Stepwise replacements in a nanobody against the PLC-gamma-1 SH2 domain

The target is an SH2 domain of human 1-phosphatidylinositol 4,5-bisphosphate phosphodiesterase gamma-1: WYHASLTRAQAEHMLMRVPRDGAFLVRKRNEPNSYAISFRAEGKIKHCRVQQEGQTVMLGNSEFDSLVDLISYYEKHPLYRKMKLRYPI

The starting nanobody, numbered sequentially and not by an antibody scheme, is: EVQVVESGGGLVQPGGSLRLSCAASGFTSNSIIIEIGWYRQAPGNQHERVAIIDDAGDTEYPDSVKGRFTISRDNAKNTGYLQMNSLKSEDTAVYYCATDILRRGRGLYEYWGQGTQVTVSS

A model of the two together, with the target as the first chain:
Amino acid sequence: WYHASLTRAQAEHMLMRVPRDGAFLVRKRNEPNSYAISFRAEGKIKHCRVQQEGQTVMLGNSEFDSLVDLISYYEKHPLYRKMKLRYPI
Amino acid sequence: EVQVVESGGGLVQPGGSLRLSCAASGFTSNSIIIEIGWYRQAPGNQHERVAIIDDAGDTEYPDSVKGRFTISRDNAKNTGYLQMNSLKSEDTAVYYCATDILRRGRGLYEYWGQGTQVTVSS
């Protein structure tokens, strides 16, 4: 699910071809220590920025020990309304 | 209760300018506006996205408005702005603000305003 060289527009194109809510990927952003989760929910493509802060990662005000831990959390807990991350691409 | 309210619409002559505002309220201090987007809809058409800005300040525009429209945000006021310059008659539409708000313990939610009319006519 990790993409080191994928733009927002490219992520939208990839996810639009997967007609399943919960389809997701993680991409590296141009800003240092910055990533985004791109996902499909309710037929729309949504994006959340993830910032590396030292040895942890932040999504909004929520802190996680790693990207892997953050993704694992949202595979078990809803990220967007009732939707969990389900289908890595 | 989360509310999103647009303002600043009106009637303007071609070549003129307008500044739209999008104020978000009714959420806790633990919530973050992840993205603000402006959309427009003319009668008989689908919504068109005309600008987005994320929480890092990165922006995107379609070619139809690039160079003429500028989105910005003031995080202290939970407010987004759309500066529209060099307006054309084809810019006539209802403009909607949509916000993606990450609410601690509840996840990400999308909220839309009621829309504000922009009319470009000589």

All structures and binding outcomes here come from a model's predictions, and none has been measured experimentally.

What does E35Y, in the binder's CDR1, do to the starting design? The variant underperforms in silico and is dropped. Glu35 forms a salt bridge with target Arg8, whereas the tyrosine version cannot be placed reliably on the target. Losing the negative charge, adding a bulky ring, or both may be responsible.

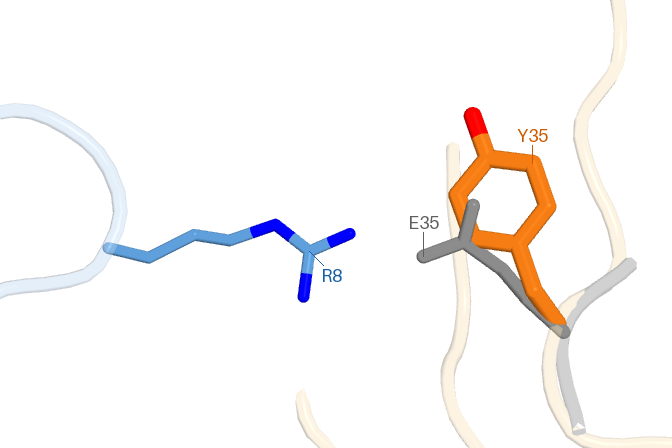
E35Y beside target Arg8, with the old side chain in gray, the new one in orange and the target in blue. Each close-up shows one of several predicted models, with close polar atoms joined by dashes; the text follows the consensus of the predictions, so the two can differ.

How does L108I in CDR3 fare? It underperforms the starting design in silico and is set aside. Leu108 makes backbone-to-backbone hydrogen bonds with target Leu79 and Arg81 and rests against Tyr80. Isoleucine branches closer to the backbone and might disturb that pairing here, but the predicted complex is too uncertain to tell.

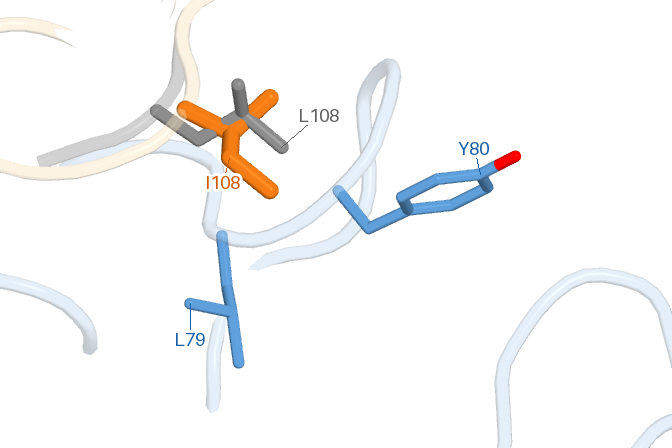
L108I near target Leu79 and Tyr80, with the old binder laid onto the new pose.

What comes of A56G in CDR2? This replacement outperforms the start in silico and gives the new working design. Ala56 lies against target Arg49, while glycine only grazes that residue and Glu31. Added contact does not explain the gain; perhaps a smaller, more flexible residue helps the loop position its acidic side chains.

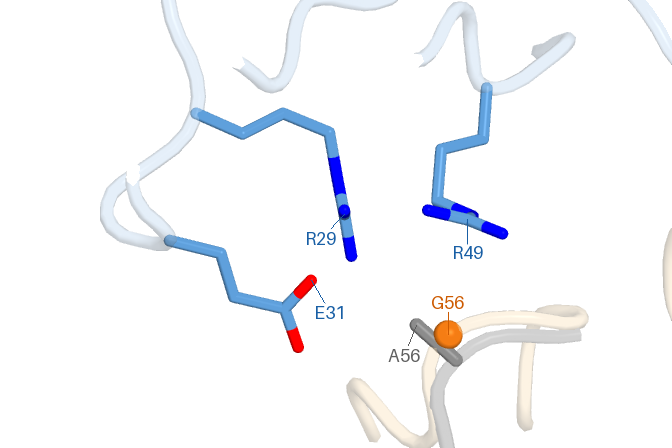
A56G with target Arg29, Glu31 and Arg49.

With Gly56 in place, what is the effect of D54F in CDR2? The design underperforms by a large margin in silico, so Asp54 stays. The aspartate pairs with the positive charge of target Arg29, and with phenylalanine no dependable binding arrangement emerges. A large nonpolar ring probably suits this charged patch poorly.

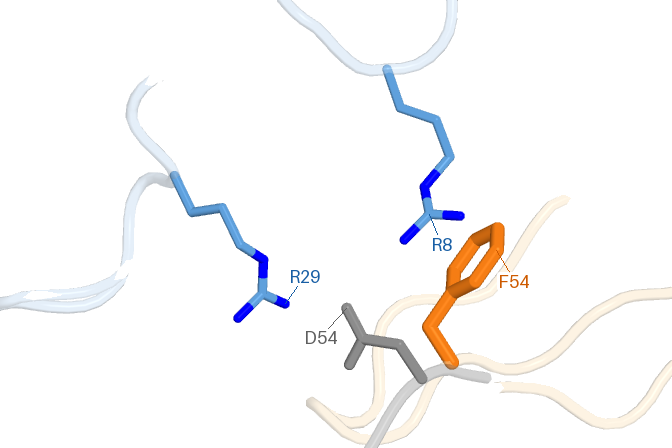
D54F with target Arg8 and Arg29.

How does E60D, also in CDR2, compare? It performs about the same in silico and is not adopted. Glu60 leans on target Arg8 and forms a salt bridge with it, but the shorter aspartate hardly reaches it. Meanwhile, binder Asp58 settles against target Arg29. Either the bridge is dispensable or the new contact offsets its loss.

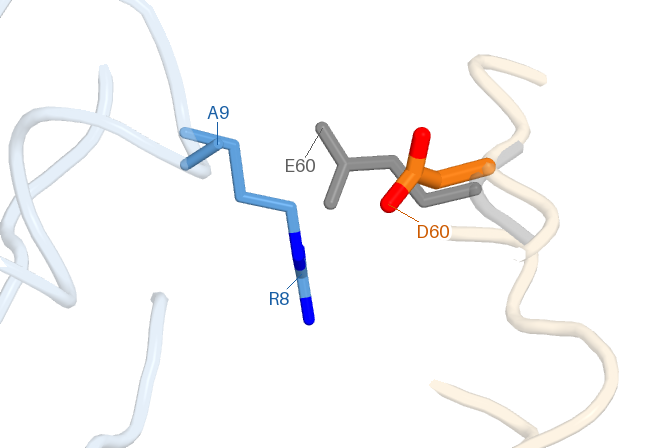
E60D with target Arg8 and Ala9.

What happens when E35Y is made in the working design carrying Gly56? It again underperforms in silico, and Glu35 is retained. The charge that paired with target Arg8 is gone, and the binder's placement becomes uncertain. The same result in two backgrounds strengthens the inference that glutamate suits this site.

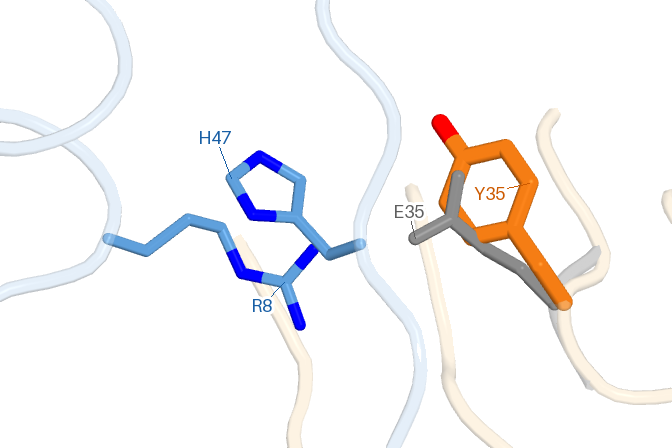
E35Y with target Arg8 and His47.

What does I32F in CDR1 change? The result is about level in silico, and the working design keeps Ile32. Both side chains sit against the target loop at Gly60 and Asn61, which seems to have room for a ring. Other shifts may cancel out: binder Glu110 gains a backbone hydrogen bond to target Arg81, but binder Asp58 nears the like-charged target Glu31, and binder Asp55 loses its packing against target Arg49.

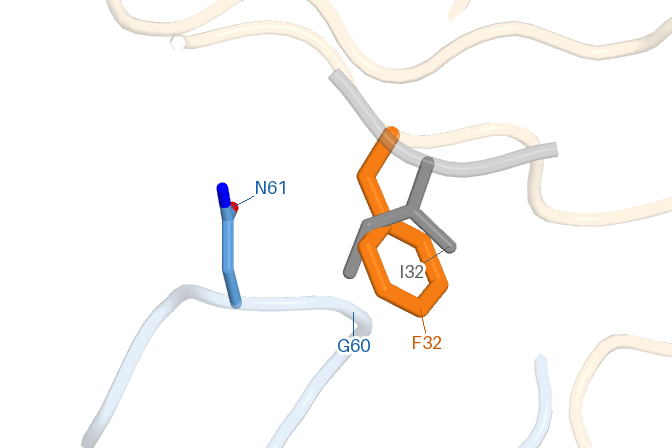
I32F with target Gly60 and Asn61.

Where does D58E in CDR2 leave the design? In silico it outperforms the working design, and it is carried forward with Gly56. Asp58 already has a salt bridge to target Arg29; glutamate keeps it and also lies against the arginine. The extra methylene plausibly allows a closer fit without sacrificing charge.

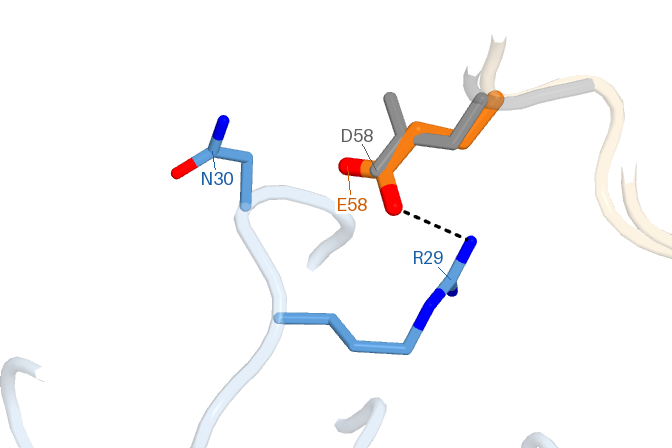
D58E with target Arg29 and Asn30.

What follows from R104S in CDR3? Performance is essentially unchanged in silico, and the replacement is not kept. Arg104 only brushes target Asn61 and Ser62 in the working design, and serine makes no lasting contact. New contacts elsewhere, including binder Ile34 against target Cys48, bring no net benefit. The arginine appears to contribute little.

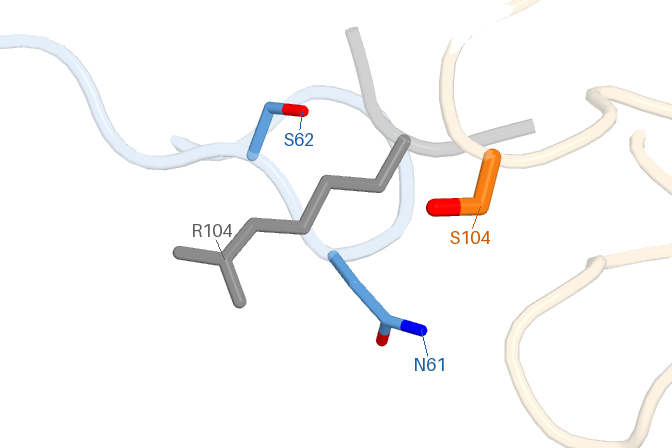
R104S with target Asn61 and Ser62.

How does I32V+E60D+G105R, with one replacement in each CDR, turn out? This step roughly ties with the working design in silico and is left behind. Val32 touches target Gly60 and Asn61, where Ile32 now touches only Gly60. Asp60 gives up target Arg8, and position 105 has no stable partner as glycine or arginine. These sites look tolerant, although opposing effects could be hidden in the combination.

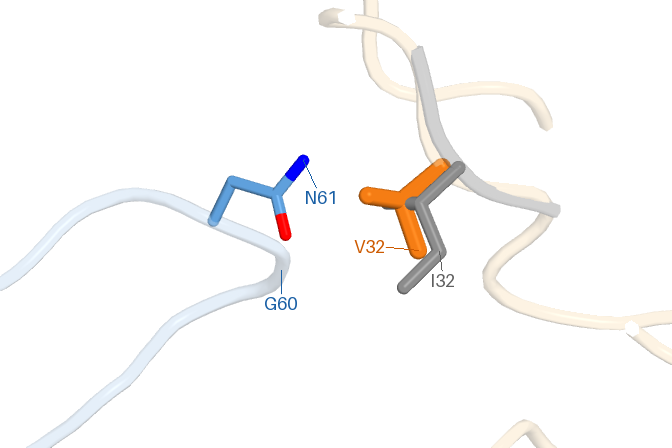
I32V with target Gly60 and Asn61.

What is the result of D100Q in CDR3? The glutamine variant underperforms in silico, so Asp100 remains. A salt bridge with target Lys46 gives way to a hydrogen bond with the backbone of target His47. Among other shifts, binder Glu110 loses its bridge to target Lys44. A neutral amide seems a poor substitute for an acid beside this lysine-bearing strand.

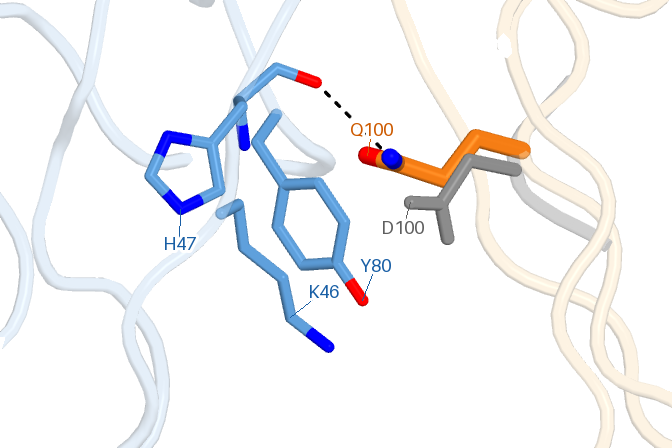
D100Q with target Lys46, His47 and Tyr80.

What about S29F+G56A+R104P, spread over the three CDRs? Together they underperform in silico, and none is retained. Binder Ser29 and Arg104 each skim target Asn61, while phenylalanine and proline find no consistent contact. Ala56 returns to target Arg49, and binder Ile52 loses its packing against target Arg8. Undoing the helpful A56G is a reasonable suspect, but this step cannot separate it from the other two replacements.

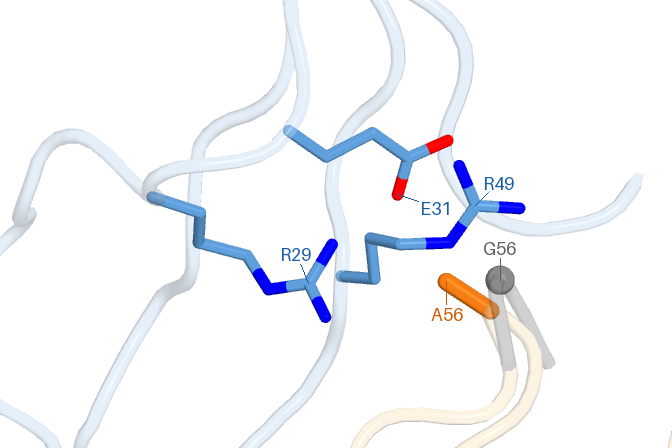
G56A with target Arg29, Glu31 and Arg49.

How does the design respond to E110S in CDR3? It underperforms in silico, and Glu110 stays. The glutamate bridges target Lys44 and Lys46 and rests on Tyr80, whereas serine offers hydrogen bonds to Lys46 and Tyr80. Binder Arg106 picks up target Ser62 and Phe64, but binder Ile52 and Asp55 lose packing. As at position 100, neutral hydrogen bonds apparently do not make up for lost charge pairing.

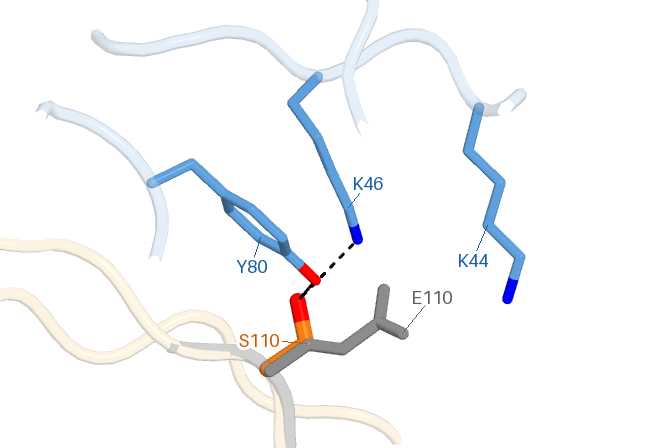
E110S with target Lys44, Lys46 and Tyr80.

What does E60D+G105D+L108I, across CDR2 and CDR3, produce? The combination outperforms the working design in silico and takes its place. Asp60 lets go of target Arg8, and Asp105, like the glycine before it, has no persistent contact. Ile108 keeps the backbone hydrogen bonds to target Leu79 and Arg81, and its packing extends from Tyr80 to Cys48 and Leu79. Binder Ile34 also meets Cys48. Broader nonpolar contact may help, as may extra negative charge near a basic surface. However, L108I alone underperforms in the starting design, so its effect may depend on context, and no single replacement can take the credit.

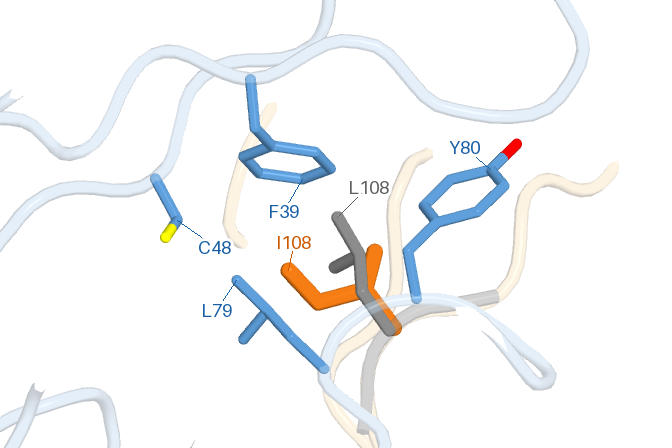
L108I with target Phe39, Cys48, Leu79 and Tyr80.

The best design overall carries A56G+D58E+E60D+G105D+L108I. It far outperforms the start in silico, and its interface is predicted with moderate confidence. Its sequence is: EVQVVESGGGLVQPGGSLRLSCAASGFTSNSIIIEIGWYRQAPGNQHERVAIIDDGGETDYPDSVKGRFTISRDNAKNTGYLQMNSLKSEDTAVYYCATDILRRDRGIYEYWGQGTQVTVSS

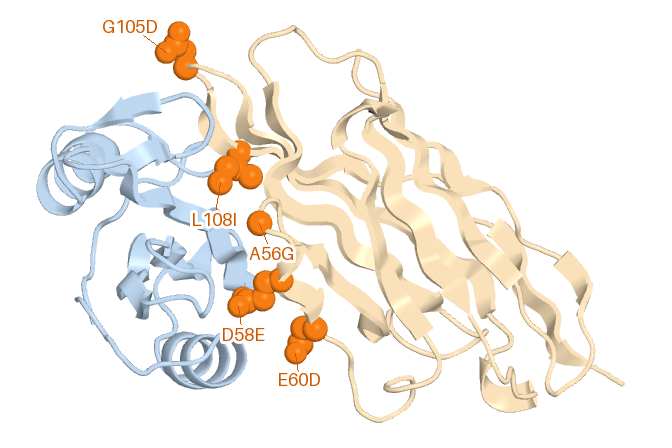
The whole final complex, with the target in pale blue, the binder in pale orange and the side chains that differ from the start as orange spheres.

The predictions favor a binder that meets this target's basic residues with acids: Glu35 for target Arg8, Asp54 and the longer Glu58 for target Arg29, Asp100 for target Lys46, and Glu110 for target Lys44 and Lys46. Binder Asp55 also pairs with target Arg49, and the binder's own framework Arg49 with target Glu12, though no step tests either.

They also favor glycine at binder position 56 and an aliphatic residue at 108 whose backbone pairs with target Leu79 and Arg81, with isoleucine succeeding only alongside other replacements. Binder position 32 accepts nonpolar side chains of several sizes, while 60, 104 and 105 seem to need no firm target contact. The changes to avoid are aromatic rings in place of the acids at 35 and 54, and neutral polar side chains in place of those at 100 and 110.